Researcher: The target is a DUF5615 domain-containing protein, possibly just one domain of it: MKFLVDENTGIKVSHFLSEQGYDSVSATEKFLGFTDKVILKKAEQEKRIVITNDKDFGDLIFYHGLNSRGVVLLRLVDESVQNKIKIIKILLEKHQDKIKGNFVVVSENNIRVRKL
The starting nanobody, numbered sequentially like the target, is: EVQLVESGGGLVQPGGSLRLSCVGSGRGFSDYSVGWYRQAPGQEPEFLARIFTSGGTYYADSVKGRFTISRDLAKSTVYLQMDYLKPEDTAVYYCNAFNVDTLRSAWGQGTQVTVSS

In silico complex, binder last:
């Protein structure tokens, strides 16, 4: 699986995924100054799953259908980098089969999945 | 759950303006983003504009600069101001509400807009 991590989720999350052997890019590092629509189009072309904690960006992705590879929306009470990484670890270890082709909303205690 | 009612459609001459209203009822309307879509007979539905819970907005390229989405949270209403209307804007206009946290959505029944001399 390949990932694109948005600006609000943070560059350290993208670096964690790279350290685990995934192909991950940060929007801050690769797509600075690009519109959300262009970023989504590039994520689809590069076959990347989008990880975001931005509610508006997640809403945009869901209703405008520019990404068929998968989206993970983080809706966490604890927004620390450590907690984001913890939750992503659990998602990849226990729910990896739910990510591709789906819109996934994840919190500390819940996962919701809708097909894209 | 949230229920939506569109109003403000009608007959207007080319170059004219209309303001559509999407009135939400039910608890938690402010937790929903609201978008406008249209569908002409025999065509696929087309996205027009969306206002997010943050107040941020997004427009389709086809209507950017002519249409403006706004909201009045006190009235549980989202508006679509349509200026410089053209015959090709003739369609049924629908509003849609979406809660990205729960993945729940709702659609209105639609309001007809006809642009004709």
């Amino acid at each position: 699986m390949k990932f694109l991590v948005d600006e609000n989720t943070g560059i350290k999350v993208s670096h964690f995924l790279s350290e685990q052997g995934y192909d991950s890019v940060s929007a801050t590092e690769k797509f600075l100054g690009f519109t959300d629509k262009v970023i989504l189009k590039k994520a689809e072309q590069e076959k990347r799953i989008v990880i975001t904690n931005d509610k508006d960006f997640g809403d945009l992705i869901f209703y405008h259908g520019l990404n068929s590879r998968g989206v993970v929306l983080l809706r966490l009470v604890d927004e620390s980098v450590q907690n984001k990484i913890k939750i992503i670890k659990i998602l990849l270890e226990k729910h990896q089969d739910k990510i591709k082709g789906n819109f996934v909303v994840v919190s500390e205690n819940n996962i919701r999945v809708r097909k894209l | 759950e949230v229920q939506l009612v569109e109003s403000g459609g009608g007959l207007v001459q080319p170059g004219g303006s209309l303001r559509l209203s999407c009135v939400g009822s039910g608890r938690g309307f402010s937790d929903y983003s609201v978008g406008w879509y249209r569908q002409a007979p025999g065509q696929e539905p087309e996205f027009l504009a969306r206002i997010f819970t943050s107040g941020g907005t997004y427009y389709a390229d086809s209507v950017k600069g002519r249409f403006t989405i706004s909201r009045d949270l006190a009235k549980s209403t989202v508006y679509l101001q349509m200026d410089y209307l053209k015959p090709e804007d003739t369609a049924v206009y629908y509003c849609n509400a979406f809660n990205v946290d729960t993945l729940r959505s709702a659609w209105g029944q639609g309001t007809q807009v006809t642009v004709s001399s």

Modeller: All structures and outcomes here are inferred from computer predictions, not measured.

Researcher: Is F52L, in the binder's CDR2, a gain, a loss or neutral for binding?

Modeller: A predicted loss. Binder F52 lies against the target's helical residues D56, D59 and L60. The smaller leucine may cover that patch less well, but the variant's placement is too uncertain to say.

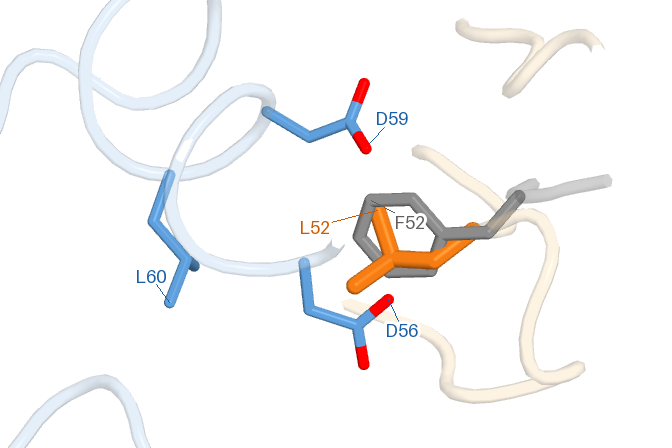
F52L beside target D56, D59 and L60, with the old side chain gray, the new one orange and target residues blue. These views use one predicted model apiece and draw its polar contacts as dashes; the text goes by what most predictions agree on, which may be fewer bonds.

Researcher: Where does F52H with T102D in CDR3 land relative to the starting design?

Modeller: Far below it in the predictions. Histidine makes the ring at binder position 52 more polar, and aspartate adds charge where T102 only grazes target R112. No reliable pose emerges, and the two effects cannot be separated.

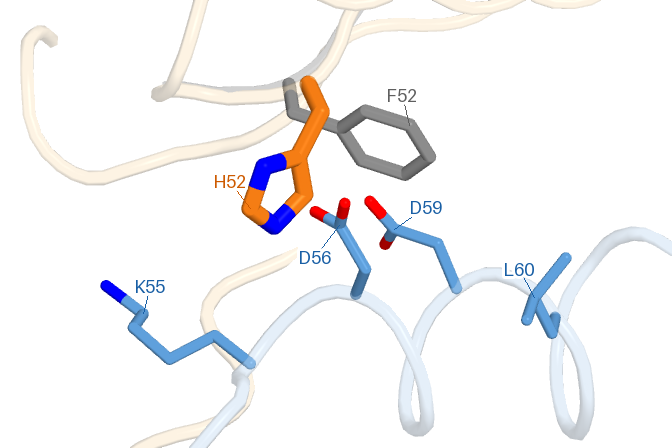
F52H with target K55, D56, D59 and L60.

Researcher: Does Y58T in CDR2 improve binding?

Modeller: No, it is predicted to weaken it. Binder Y58 rests against target L60 and H64, whereas threonine hydrogen-bonds to target K37. Binder Y59 also gains a backbone bond to K37, but binder D61 loses its salt bridge there. The new bonds apparently do not repay those losses in this setting.

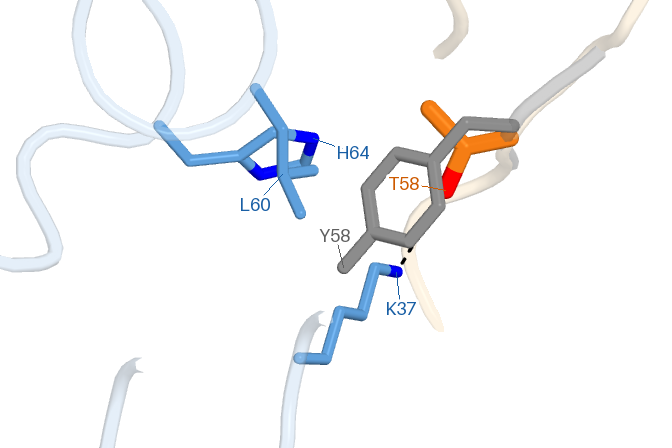
Y58T with target K37, L60 and H64.

Researcher: How would you label R50G, also in CDR2?

Modeller: A predicted gain. Binder R50 leans on target Y63, which glycine hardly reaches, but binder S33 and the V34 backbone now hydrogen-bond to that tyrosine. Removing the long side chain probably lets Y63 settle against CDR1. This variant becomes the current lead.

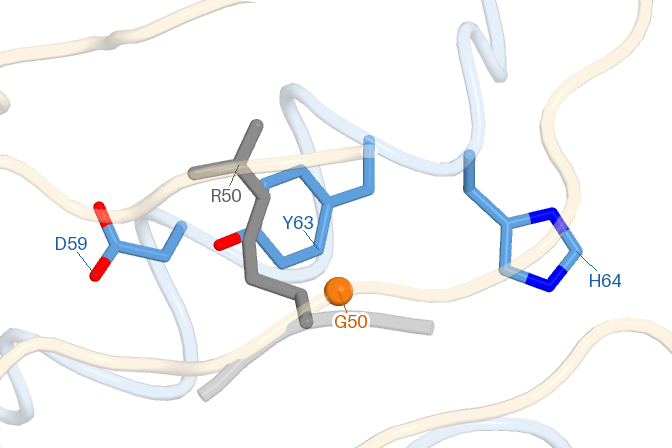
R50G with target D59, Y63 and H64.

Researcher: Where does R104Q with S105W, both in CDR3, fall against the current lead?

Modeller: Below it, as modelled. Binder position 104 only brushes target R114 with either side chain. Tryptophan trades the hydrogen bond from binder S105 to R114 for contact with target F62 and R114, while binder I51 loses a backbone bond to target Y63. The ring may be too bulky, though either substitution could be responsible.

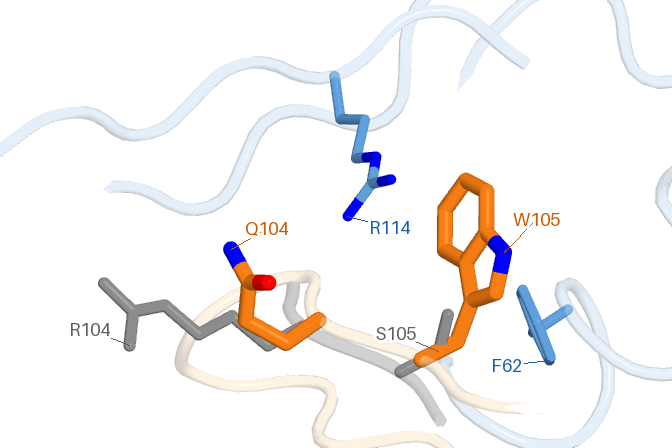
S105W and R104Q with target F62 and R114.

Researcher: Does G50R with S54R in CDR2 help?

Modeller: No, predicted binding is much worse. Binder S54 hydrogen-bonds to target D56, while arginine lies along D56 and forms a salt bridge with target D54. However, with binder R50 restored, the bonds from binder S33 and V34 to target Y63 disappear. That reversal of the earlier gain is the likelier cause.

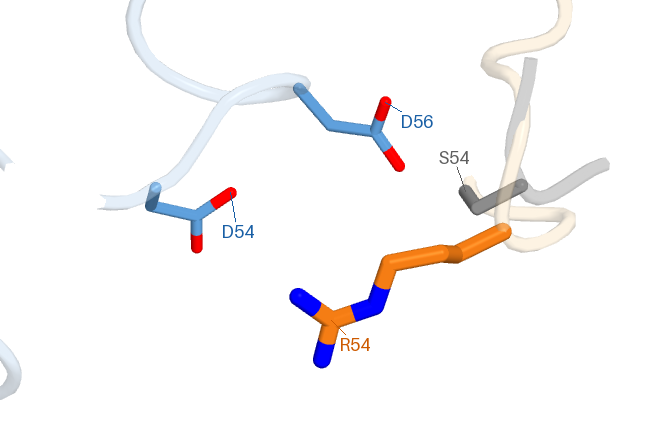
S54R with target D54 and D56.

Researcher: Gain, loss or neutral for V100F in CDR3?

Modeller: A large predicted loss. Binder V100 nestles among target K55, G58, L73 and F103, where a helix meets strands. Phenylalanine is plausibly too big for that space, although the variant has no dependable pose to confirm a clash.

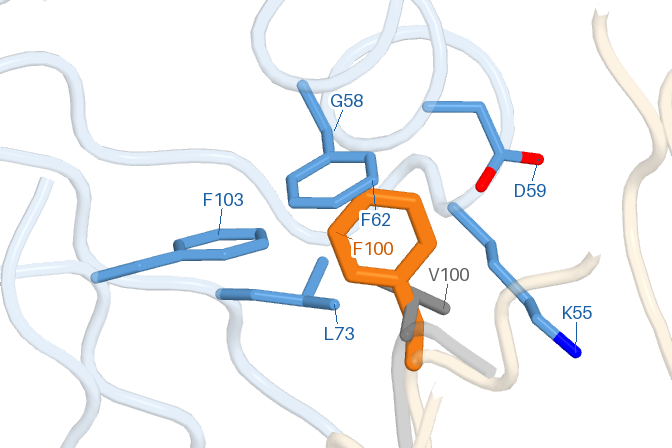
V100F with target K55, G58, D59, F62, L73 and F103.

Researcher: Where does F52A with S54H rank?

Modeller: Far below the current lead computationally. Alanine removes the binder ring covering target D56, D59, L60 and Y63, and histidine replaces the serine bonded to D56. Either could matter, and the resulting complex is too uncertain to interpret.

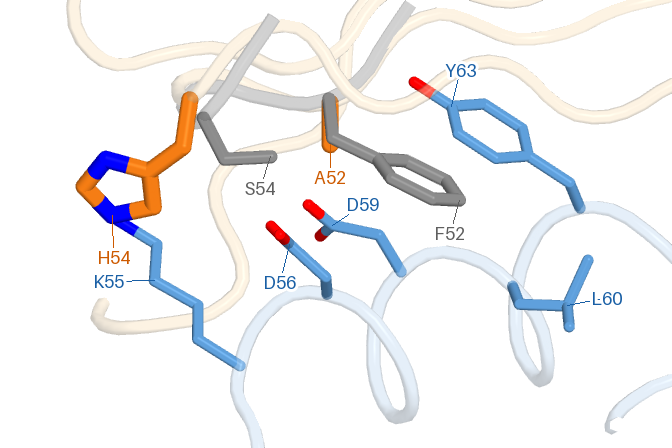
F52A and S54H with target K55, D56, D59, L60 and Y63.

Researcher: Does S105L improve binding?

Modeller: Yes, according to the prediction. The binder gives up serine's hydrogen bond to target R114, and leucine sits against target F62 and R114. Contacts around target Y63 also rearrange, bringing in the binder's G35 backbone and framework Y37. A moderate hydrophobic side chain seems to suit the F62 ring, and this variant becomes the current lead.

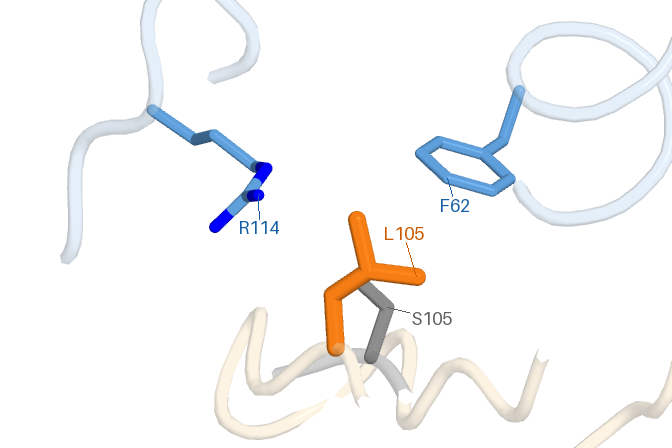
S105L with target F62 and R114.

Researcher: What label does V34M in CDR1 get?

Modeller: A large predicted loss. Both valine and methionine scarcely touch target Y63, and binder L105 loses contact with target R114. That explains little. This position usually faces a nanobody's core, so the longer side chain may shift the loops.

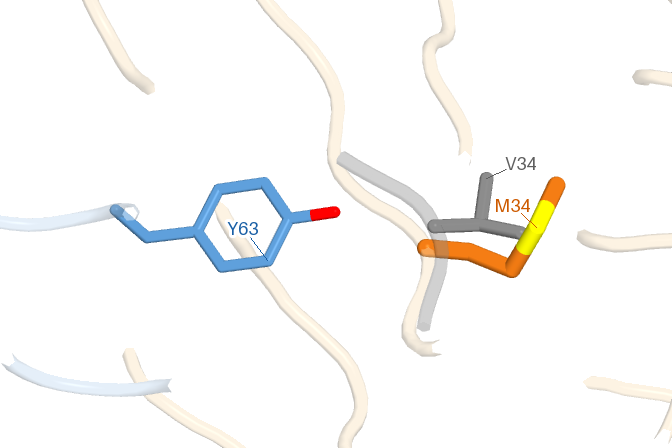
V34M with target Y63.

Researcher: Where does F98L in CDR3 land?

Modeller: Far below the current lead in the model. Leucine still meets target F62, as phenylalanine does, but binder S33 loses its side-chain bond to target Y63, and binder V100 leaves target G58. The broad ring may hold its neighbours in position.

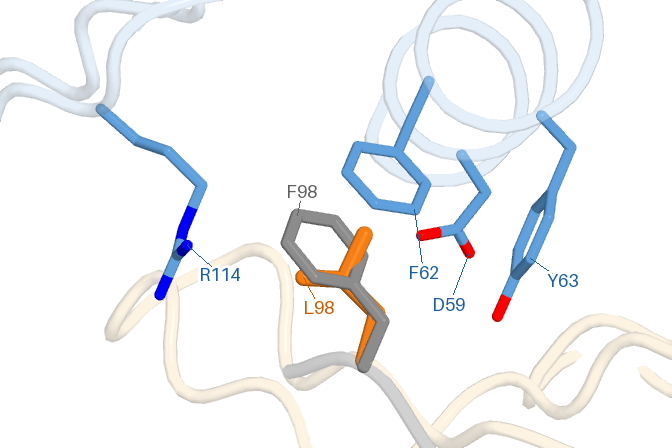
F98L with target D59, F62, Y63 and R114.

Researcher: Is binding better with Y58F and, in CDR3, L103Y?

Modeller: No, it is expected to be much worse. Without its hydroxyl, binder residue 58 loses a hydrogen bond to target H64 and contact with target K37. Binder L103 fits against target F103, V105, R112, V113 and R114, with a backbone bond to R114. Tyrosine keeps only side contact with F103 and R114. Both substitutions give something up, so neither takes sole blame.

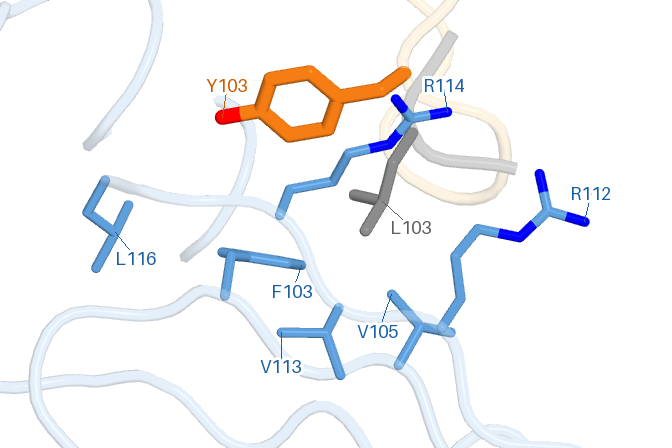
L103Y with target F103, V105, R112, V113, R114 and L116.

Researcher: How do you classify G35S in CDR1 with D101T in CDR3?

Modeller: As a large predicted loss. Threonine gives up the salt bridges from binder D101 to target K55 and R75. Serine presses against target Y63, replacing the backbone bond from binder G35, while binder Y37 and N96 lose their hold on Y63. Lost charge pairing, crowding of the tyrosine or both could explain it.

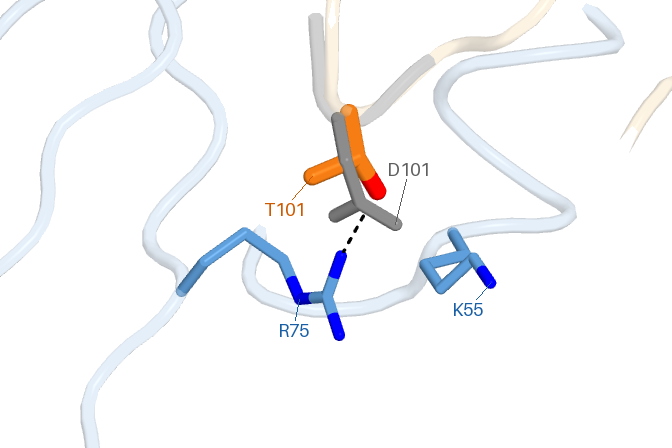
D101T with target K55 and R75.

Researcher: Where does Y58T with D101V stand?

Modeller: Above the current lead in the predictions, so both substitutions carry forward. Like the tyrosine, binder T58 touches target L60 and hydrogen-bonds to target H64, and binder F47 now reaches H64 too. Valine exchanges the salt bridges for nonpolar contact with target K55, so those bridges look dispensable. Y58T alone is unfavourable in the starting design, which suggests that its partner or the intervening substitutions matter.

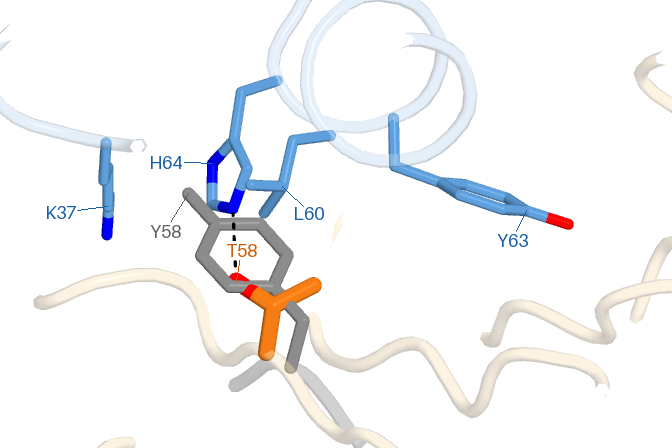
Y58T with target K37, L60, Y63 and H64.

Researcher: Does F52L with T102K strengthen binding?

Modeller: Yes, as computed, and this variant becomes the current lead. Leucine retains target D56, D59 and L60 but releases Y63, which regains hydrogen bonds from binder S33 and V34. Lysine, like threonine, only skims target R112. Since F52L alone hurts the starting design, the benefit may depend on the remodelled Y63 site or on K102.

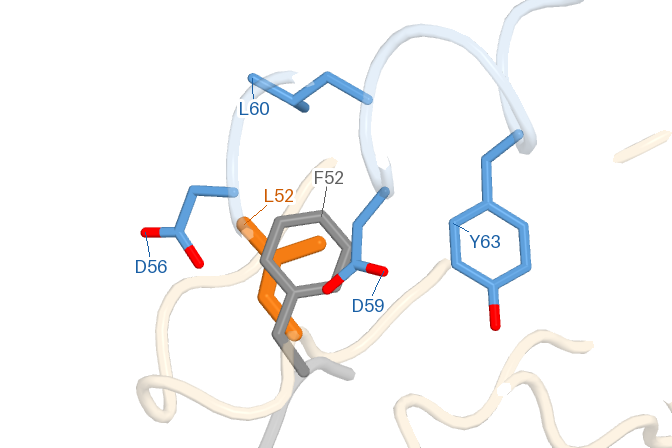
F52L with target D56, D59, L60 and Y63.

Researcher: Is F98V a gain, a loss or neutral?

Modeller: A large predicted loss. Binder F98 now spans target F62, F103 and L116, while valine reaches only F62. Binder V100 also slips away from target K55 and L73. As with leucine, a smaller side chain seems unable to support this part of CDR3.

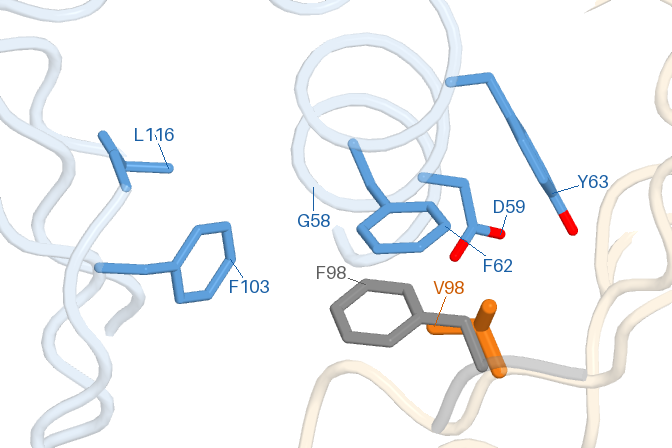
F98V with target G58, D59, F62, Y63, F103 and L116.

Researcher: Where does L103W land?

Modeller: Far below the current lead, as predicted. Tryptophan touches target F103 and R114 but loses leucine's contacts with target V105, R112 and V113 and its backbone bond to R114. Farther away, binder Y59 and D61 detach from target K37. This echoes the tyrosine variant and suggests that large rings cannot sit close to these strands.

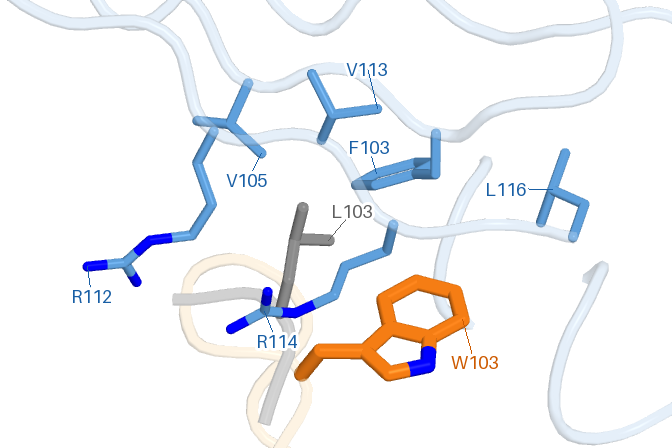
L103W with target F103, V105, R112, V113, R114 and L116.

Researcher: Does S54R on its own improve binding?

Modeller: No, it is predicted to be roughly neutral, so the current lead stays. Arginine replaces serine's hydrogen bond to target D56 with a backbone bond and salt bridges to target D54 and D56. The cost of desolvating and ordering a flexible charge may cancel the benefit. This also points towards G50R in the earlier pairing, though the background differs.

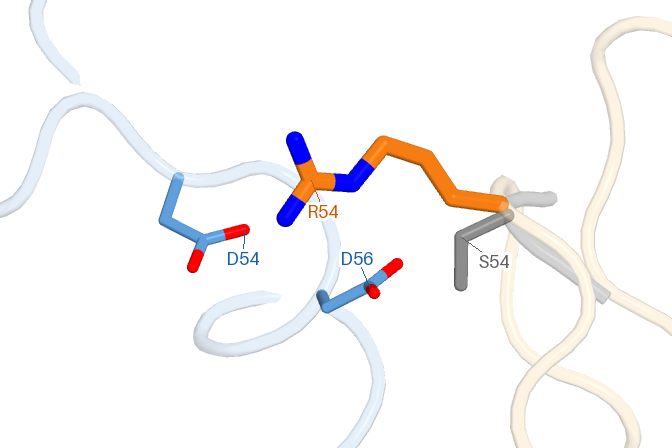
S54R with target D54 and D56.

Researcher: Which design is best overall?

Modeller: The one carrying R50G, F52L, Y58T, D101V, T102K and S105L. It has a confidently modelled interface and is predicted to bind far better than the start: EVQLVESGGGLVQPGGSLRLSCVGSGRGFSDYSVGWYRQAPGQEPEFLAGILTSGGTTYADSVKGRFTISRDLAKSTVYLQMDYLKPEDTAVYYCNAFNVVKLRLAWGQGTQVTVSS

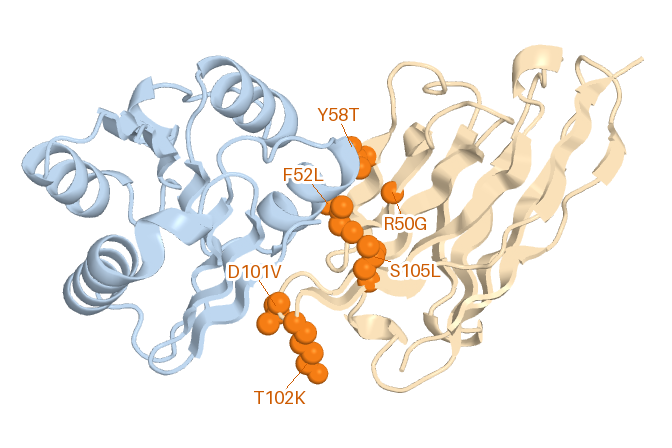
The final complex, with the target pale blue, the binder pale orange and side chains that differ from the start as orange spheres.

Researcher: What does this target want from a binder?

Modeller: The predictions favor room for target Y63. Glycine at binder position 50 appears to let it bond with the binder's S33, V34 and G35 and rest against Y37 and F47. Arginine at 50 and methionine at 34 are disfavored, and serine at 35 is suspect.

They also favor closely fitted hydrophobic side chains in CDR3: phenylalanine at 98, valine at 100, and leucine at 103 and 105. These cover the target surface around F62, L73, F103 and R114. Avoid shrinking 98 or putting large rings at 100 or 103.

Along the target's D56 to H64 stretch, binder L52 and T58 do well, but only with other substitutions, while binder Y59 and D61 hold target K37. Salt bridges are an unreliable guide, since adding them at binder position 54 brings no predicted gain, and the best design has valine in place of aspartate at 101.